# Mutating a nanobody against a SWIM-type domain-containing protein

Our target is a SWIM-type domain-containing protein from Acidobacteriota, possibly a single domain of it: MFILQSREQIQKAVERAKARHTLVRFVRFGEYLVRGAAGNFYTVKCEKRGSMKVVDCNCVAGTYGSECYHAASALSLHVGLAACRAH

Our starting binder is a nanobody of 124 residues: EVQLVESGGGLVRAGGSLRLSCAASLRPSDLYYAEFGWFRQDPGKEREFVAAIEWAGGETSYPDSVKGRFTISKDNARNAVYLQMNNLKPEDTAVYYCAVDLNIYPYYRPLLYWGQGTQVTVSS

Here is the predicted structure of the unmutated complex.
């Protein structure tokens, strides 16, 4: 789990997601399934906790607070969906 | 039973390199969905995440503290994971642990099986 603190973090996630063709499935706004290399799915949650924007992936790296390609891929979709809902 | 055996620790001067190995007593079918990690622990502190690798695809993740200096890798034939540690600093001194999550339960946090640890000491 990590906290989004800047637009630069979001932009890095989008760039990382573009470098890969990772399947992301929508479950609901703020919850996504990201396909791993073995075909298994990781759960990524993008949510607000008070004033903090939190991204949480249930992989090893994500559990211990590091960014992973699962979180980057889901965040890329999430920010696009959030922008659509604002309009 | 999951058994992980680390080796390759030792004493090295600052700026040096070490390569840690982790041998897994697992069948290839047990490893298909697996994620391996390296962790380290100073006395009196919580274990710190150092590196992870997704077994099937080889995808890796690192915290900023080791990025560019440490490399996690695997050897499918030997069911082994490695940590190449370059440009070592005294603050890298710790017991290093190998761990694995077999990903048996989707949607849950990792269930880590741990090795016994190997000491790395970096002198000034």
């Amino acid at each position: 789990m990590f906290i989004l603190q800047s637009r630069e973090q979001i932009q890095k996630a989008v760039e990382r997601a573009k470098a890969r063709h990772t399947l992301v499935r929508f479950v609901r706004f703020g919850e996504y399934l990201v396909r791993g290399a073995a075909g298994n799915f990781y759960t990524v949650k993008c949510e607000k906790r008070g004033s903090m924007k939190v991204v949480d992936c249930n992989c090893v790296a994500g559990t211990y607070g590091s960014e992973c390609y699962h979180a980057a891929s889901a965040l890329s979709l999430h920010v696009g969906l959030a922008a659509c809902r604002a309009h | 039973e999951v058994q992980l055996v680390e080796s390759g620790g030792g004493l090295v001067r600052a700026g040096g390199s070490l390569r840690l190995s982790c041998a897994a007593s697992l069948r290839p079918s047990d490893l298909y969905y697996a994620e391996f990690g390296w962790f380290r622990q100073d006395p009196g502190k919580e274990r710190e995440f150092v590196a992870a690798i997704e077994w099937a695809g080889g995808e890796t993740s690192y915290p900023d503290s080791v990025k560019g200096r440490f490399t996690i890798s695997k050897d499918n034939a030997r069911n082994a994971v490695y940590l190449q540690m370059n440009n070592l600093k005294p603050e890298d001194t710790a017991v290093y642990y190998c761990a694995v999550d077999l990903n048996i339960y989707p949607y849950y946090r990792p269930l880590l099986y741990w090795g016994q640890g190997t000491q790395v000491t970096v002198s000034s």

The site combines helical target residues, including R16, R20, V60, T63, Y64 and Y69, with strand residues such as L33, F41, Y42 and D56, and loop residues such as A37, A38 and N58. The nanobody meets it with all three CDR loops and with framework residues F39 and F49. We number each chain sequentially, without an antibody numbering scheme.

Every structure and every outcome here is a computational prediction, not a measurement. Each round mutates the running best, initially the starting design, and is compared with it.

## Round 1: R109F

We begin with R109F in CDR3, and it ranks far worse. The binder's arginine forms a salt bridge with target D56 and hydrogen bonds to target T63 and the C57 backbone. With phenylalanine there, the prediction cannot place the nanobody reliably. An aromatic ring supplies neither the charge nor the hydrogen-bond donors, so we can infer that this polar network helps anchor the complex. We keep the arginine.

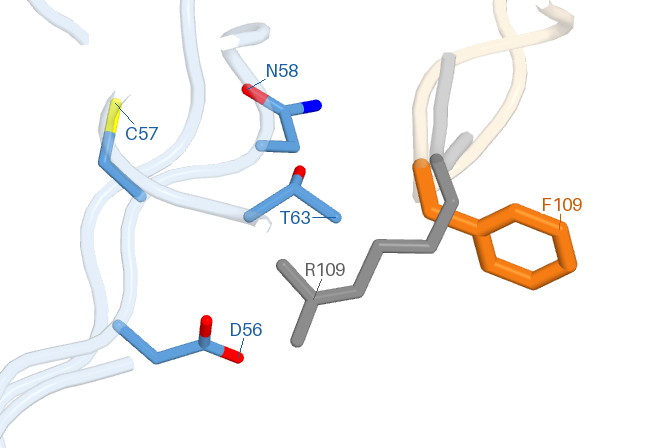
R109F near target D56, C57, N58 and T63, with the old side chain in gray, the new one in orange and target residues in blue. The close-ups each come from a single predicted structure, whose polar contacts are dashed; the text counts only contacts that most of the models share.

## Round 2: Y32L + Y33S

Next comes Y32L + Y33S in CDR1, and computed binding stays about level. Both binder tyrosines rest against target A38, and Y33 also reaches target N40. The smaller leucine and serine only graze those partners. Since removing both rings costs so little, these contacts probably contribute modestly. The starting design remains the running best.

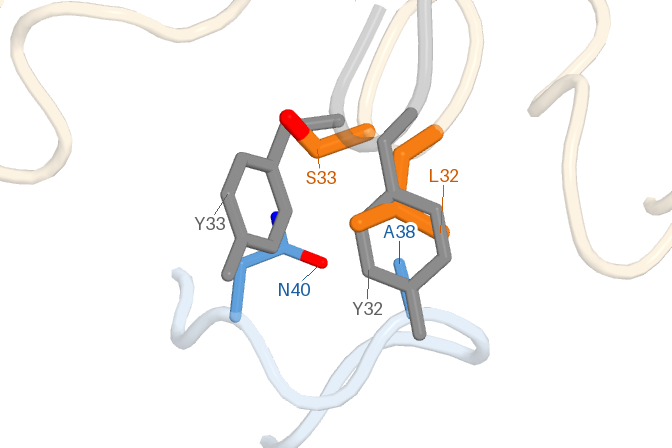
Y32L and Y33S beside target A38 and N40.

## Round 3: I104R

I104R, in CDR3, comes out ahead in the prediction. Neither the isoleucine nor the arginine holds a consistent contact with the target. Elsewhere, binder F49 picks up target V60, while binder Y33 lets go of target N40. Perhaps a charged side chain suits this position better than a hydrophobic one, or the loop settles differently, but the contacts offer no direct explanation. We carry I104R forward.

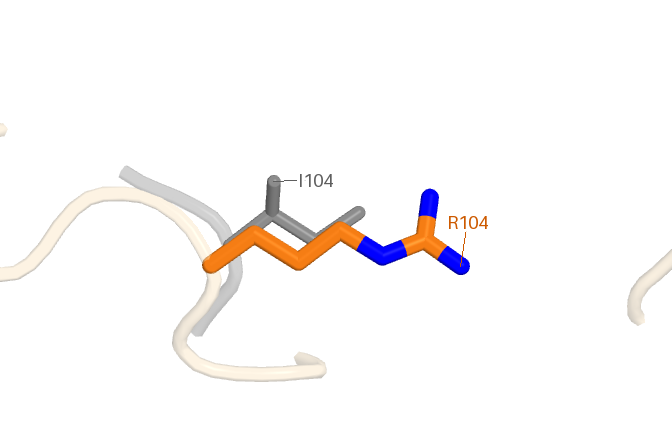
I104R, with no target residue near enough to be drawn.

## Round 4: S61D + P110R + L112V

The combination S61D + P110R + L112V underperforms badly in silico. In the running best, CDR2's S61 brushes target A61, E67 and C68. In CDR3, P110 sits against target N58, V60 and T63, and L112 lies on target Y64. The mutant has no dependable binding geometry, so we have no new contacts to read.

Each mutation is a plausible culprit. Aspartate brings negative charge near target E67, arginine replaces a compact, rigid ring, and valine shortens a hydrophobic reach. We cannot separate them, and none is kept.

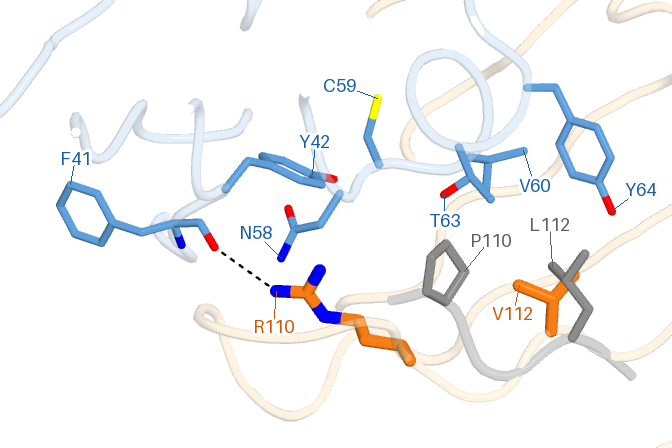
P110R and L112V with target F41, Y42, N58, C59, V60, T63 and Y64.

## Round 5: E59D + P110Y + L112I

With E59D + P110Y + L112I, computed binding drops steeply. In CDR2, the shorter D59 retains the salt bridge to target R20 and the contact with target Y69. The larger losses are in CDR3: Y110 keeps only target T63, giving up N58 and V60, and I112 no longer holds target Y64. Binder A52 gains a contact with V60, evidently too little to compensate. This pattern suggests that the shapes of proline and leucine matter against this helix, though neither is tested alone. We discard all three mutations.

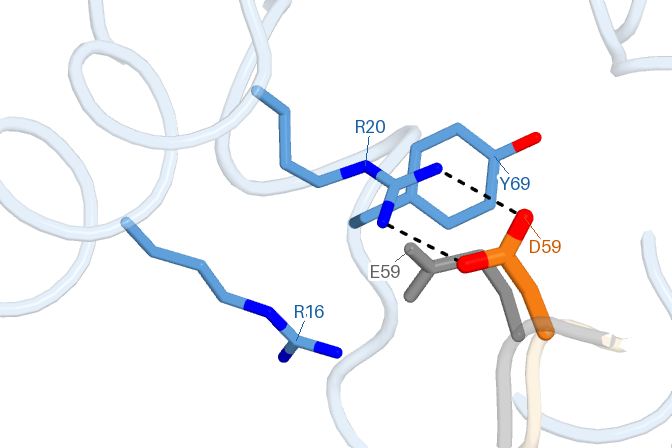
E59D next to target R16, R20 and Y69.

## Round 6: Y32F

Y32F leaves the ranking essentially unchanged. The CDR1 phenylalanine leans on target A38 just as the tyrosine does. The only thing removed is a hydroxyl, which has no evident hydrogen-bond partner on the target. The running best keeps its tyrosine.

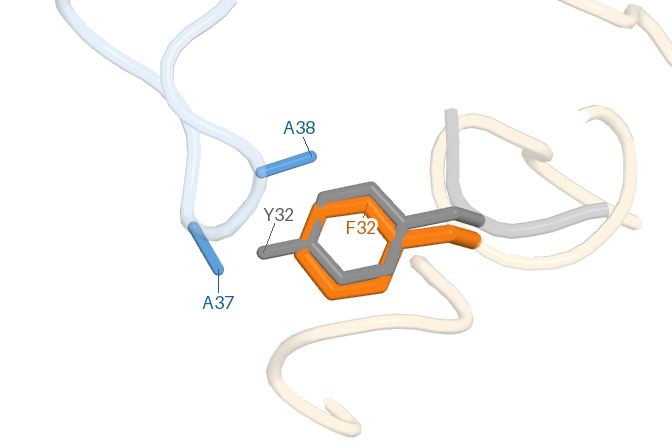
Y32F alongside target A37 and A38.

## Round 7: E35T + L111N

The pair E35T + L111N is predicted to bind more tightly. In CDR1, E35 touches target V60 and hydrogen bonds to its backbone; T35 keeps the touch and gives up the bond. In CDR3, position 111 has no lasting target contact as either leucine or asparagine.

Around them, binder E54 gains a hydrogen bond to target H70, binder D101 meets target V60, and binder Y33 returns to target N40. Binder N103 loses its hydrogen bond to target Y42. Removing a charge from beside a hydrophobic valine could be favorable, as could making position 111 polar, but we cannot divide the credit. Both mutations join I104R in the running best.

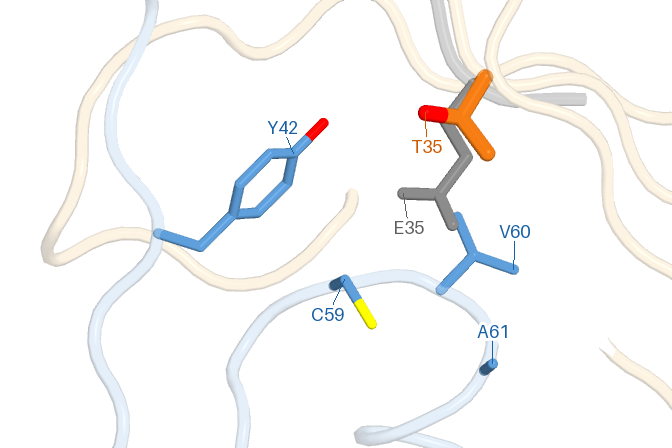
E35T with target Y42, C59, V60 and A61.

## Round 8: A56T + N103D

A56T + N103D comes out behind in the prediction. The CDR2 threonine covers target A37 and A38 as the alanine does, and CDR3 position 103 only skims target N40, before and after. The losses appear farther away: binder Y107 drops its hydrogen bond to target E31 and its contact with target L33, and binder F49 leaves target V60. The added charge may shift CDR3, but the local contacts do not tell us which mutation is responsible. Neither is retained.

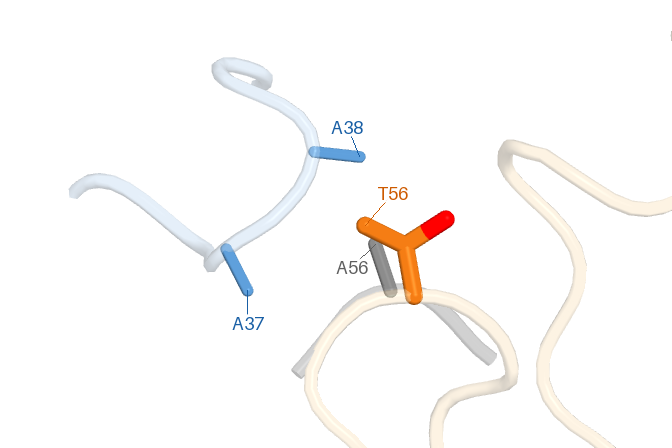
A56T beside target A37 and A38.

## Round 9: Y33V + A56F + G57P

Now we have Y33V + A56F + G57P, which ranks worse. In CDR1, V33 keeps target N40 but loses A38. In CDR2, F56 also loses target A38 while keeping A37, and P57 presses on A37 more fully than the glycine does. Binder N103 gains hydrogen bonds to target N40 and F41 and a contact with Y42, while binder F49 again leaves target V60.

So new hydrogen bonds do not guarantee a better prediction. A bulky ring next to a rigid proline may fit this target loop poorly, although no mutation is isolated. The running best stands.

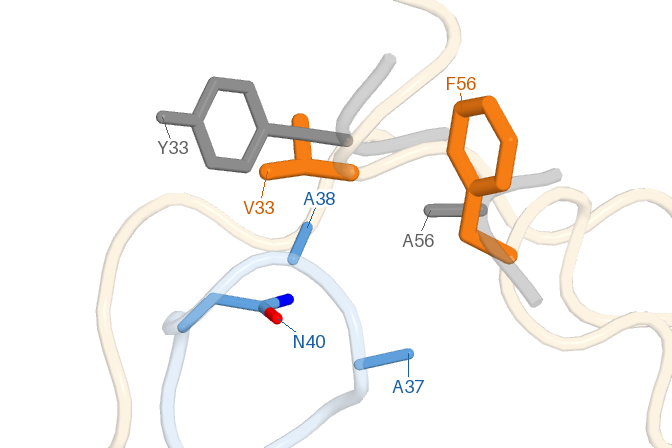
A56F and Y33V near target A37, A38 and N40.

## Round 10: A56M + T60N + R104A

A56M + T60N + R104A outperforms the running best in silico. In CDR2, M56 preserves the contacts with target A37 and A38, and N60 grazes target R16 as the threonine does. In CDR3, R104 by now brushes target N40, and A104 lightly touches both N40 and F41.

Binder E54 settles against target A37. Binder E59 gives up its salt bridge with target R20 and pairs with R16, and binder D101 loses target V60. Flexible methionine may mold to the two alanines better than a branched or aromatic side chain, but that is an inference from mixed changes. Notice, too, that the design advances without arginine at 104, so that charge appears dispensable. All three mutations go forward.

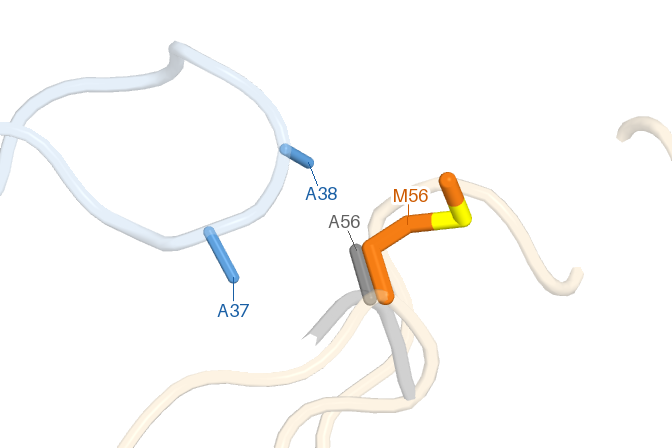
A56M next to target A37 and A38.

## Round 11: G57N + Y105N

G57N + Y105N is predicted to bind much more weakly. Locally, it looks attractive: where CDR2's glycine just brushes target A37, N57 rests on it and hydrogen bonds to target Y69. CDR3 position 105 remains in glancing contact with target F41 and N58. Binder E59 regains target R20, binder S61 bonds to the target E67 backbone, and binder R109 lies closer against target T63.

However, framework residues F39 and F49 both lose target V60, and binder E54 loses its packing against target A37. The added polar contacts may come at the price of a poorer overall seat, caused by either mutation. We keep neither.

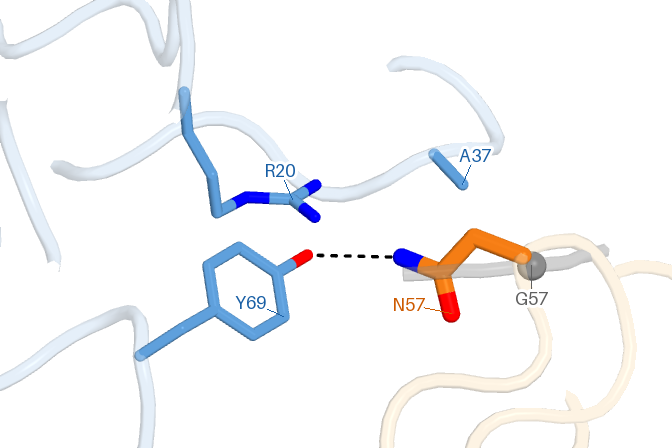
G57N among target R20, A37 and Y69.

## Round 12: G58F

Computed binding goes down with G58F. This CDR2 glycine lies close to target R20, A37 and Y69, touching them lightly, yet the much larger phenylalanine finds no stable partner. Binder E59 regains its bridge to target R20 and loses its packing against R16. The ring may force the loop to adjust without adding any useful surface. Glycine stays.

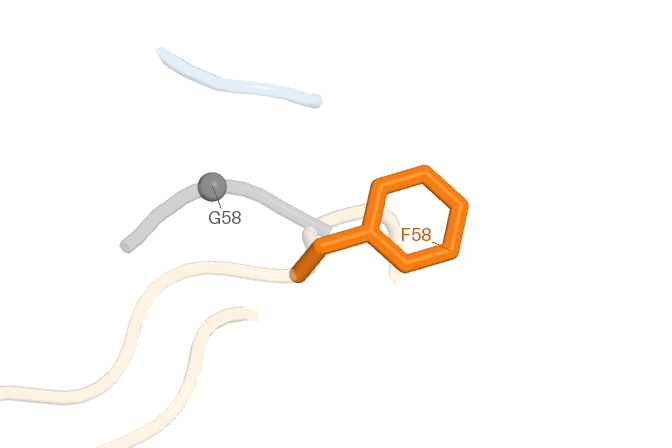
G58F, with the old binder laid onto the new pose and no target residue close enough to be drawn.

## Round 13: N60Q + P106F

N60Q + P106F falls far behind in the prediction. CDR2 position 60 still only grazes target R16. In CDR3, P106 contacts target F41, and F106 adds target L33 along with backbone hydrogen bonds to target T43 and N58. Binder E59 also recovers target R20.

Meanwhile, binder F49 leaves target V60, and binder E54 loses both its packing and its backbone hydrogen bond at target A37. Replacing the proline may reshape CDR3 and pull the rest of the nanobody out of register, though we cannot exclude an effect of N60Q. Both are dropped.

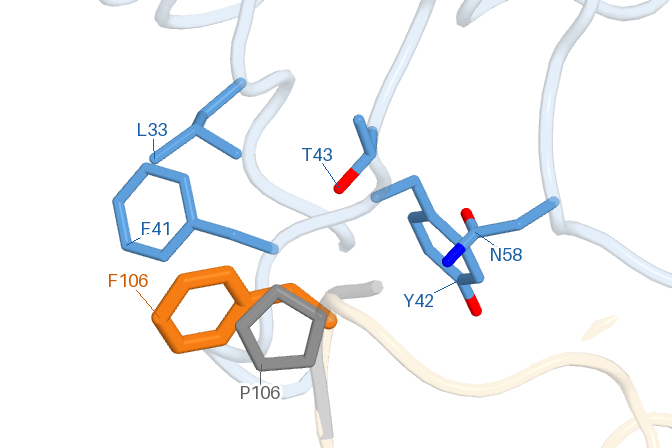
P106F with target L33, F41, Y42, T43 and N58.

## Round 14: Y32F

Y32F returns on the current running best and again ranks about the same. Either ring contacts target A38, which supports the view that this CDR1 hydroxyl contributes little. We leave the tyrosine in place.

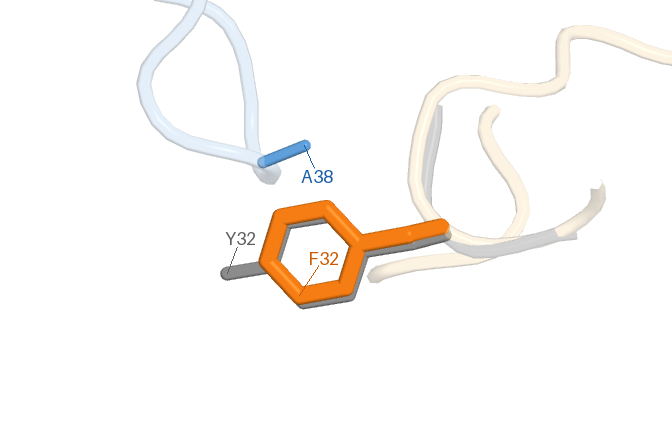
Y32F beside target A38.

## Round 15: E59D

On its own, E59D makes no appreciable difference to computed binding. Like the glutamate, the CDR2 aspartate forms a salt bridge with target R16 and contacts target Y69, although it has less packing against R16. Either acid seems to serve. That points toward the CDR3 mutations as the trouble in round 5, bearing in mind that the background has changed. We stay with glutamate.

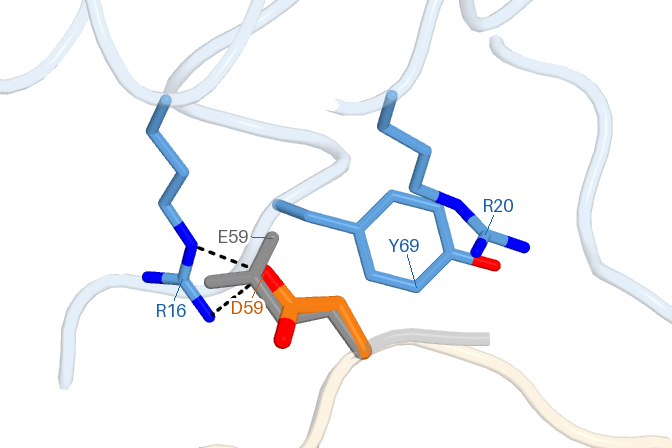
E59D near target R16, R20 and Y69.

## Round 16: G58W

G58W underperforms in silico. Like phenylalanine, tryptophan gives up the glycine's light contacts with target R20, A37 and Y69 and establishes none of its own. Binder E54 trades its hydrogen bond to target H70 for one to Y42, and binder E59 loses its packing against target R16. Both aromatic substitutions suggest that this part of CDR2 needs a small residue or glycine's backbone freedom. The running best is unchanged.

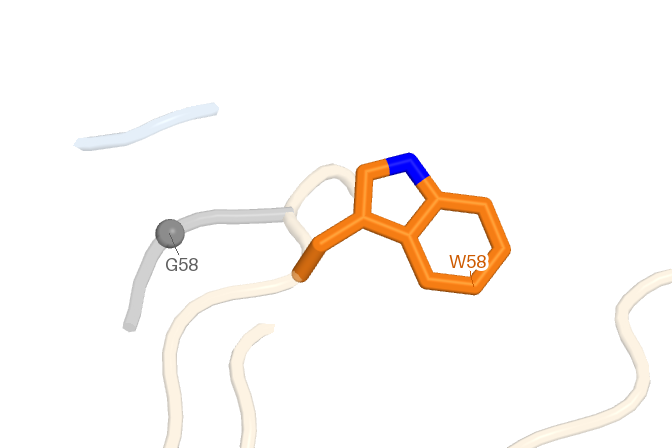
G58W, shown with the old binder overlaid on the new pose and no target residue within drawing range.

## Round 17: Y32F + S61W + R109T

Y32F + S61W + R109T ranks much worse. The prediction finds no trustworthy arrangement for the complex. Y32F alone is neutral, so suspicion falls on the other two. In CDR2, tryptophan may crowd the spot where serine skims target R16, A61, E67 and C68. In CDR3, threonine is uncharged and too short to reproduce the arginine's network with target D56, C57, N58 and T63. Round 1 shows that replacing this arginine can be enough to lose the pose. None of these mutations is kept.

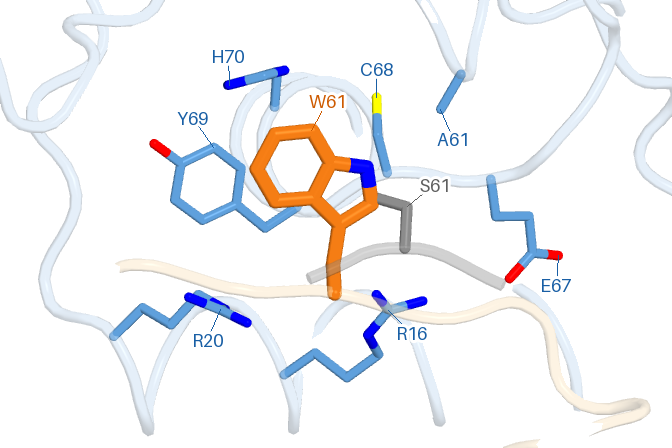
S61W amid target R16, R20, A61, E67, C68, Y69 and H70.

## The resulting design: E35T + A56M + T60N + I104A + L111N

The overall best is the design from round 10, which ranks far better than the start and has a confidently predicted interface: EVQLVESGGGLVRAGGSLRLSCAASLRPSDLYYATFGWFRQDPGKEREFVAAIEWMGGENSYPDSVKGRFTISKDNARNAVYLQMNNLKPEDTAVYYCAVDLNAYPYYRPNLYWGQGTQVTVSS

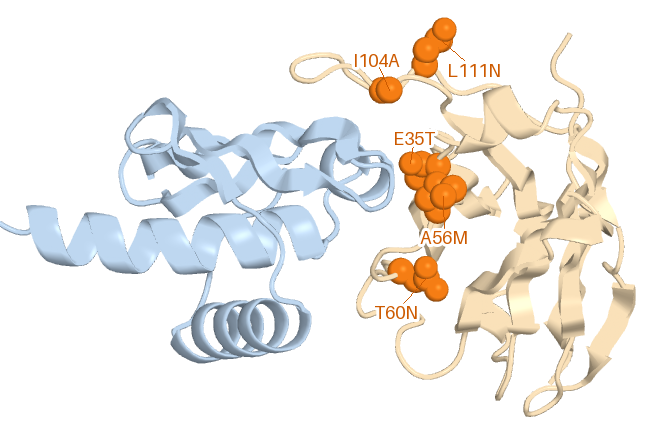
The whole final complex, with the target in pale blue, the binder in pale orange and side chains that differ from the start as orange spheres.

## What this target wants

Above all, the predictions favor arginine at binder position 109, facing target D56, T63 and the C57 backbone. Next to it, they favor hydrophobic cover for target V60 and Y64, supplied by binder F39, F49, P110 and L112, with the small, neutral T35 alongside. Contact between F49 and V60 disappears in several weaker-ranking designs. Binder P106 and Y107 extend the interface over target F41, L33 and E31.

In CDR2, the favored arrangement has E54 hydrogen bonding to target Y69, H70 and the A37 backbone, an acid at 59 facing the target's arginines, and glycines at 57 and 58. Methionine at 56, asparagines at 60 and 111, and alanine at 104 belong to the best design, though none is tested alone. Binder positions 32 and 33 appear tolerant.

The predictions argue against replacing binder R109 or putting large aromatics at 58. Less directly, they discourage changing the prolines at 106 and 110, the leucine at 112 or the serine at 61. They also favor keeping the whole nanobody seated over collecting extra hydrogen bonds at one spot.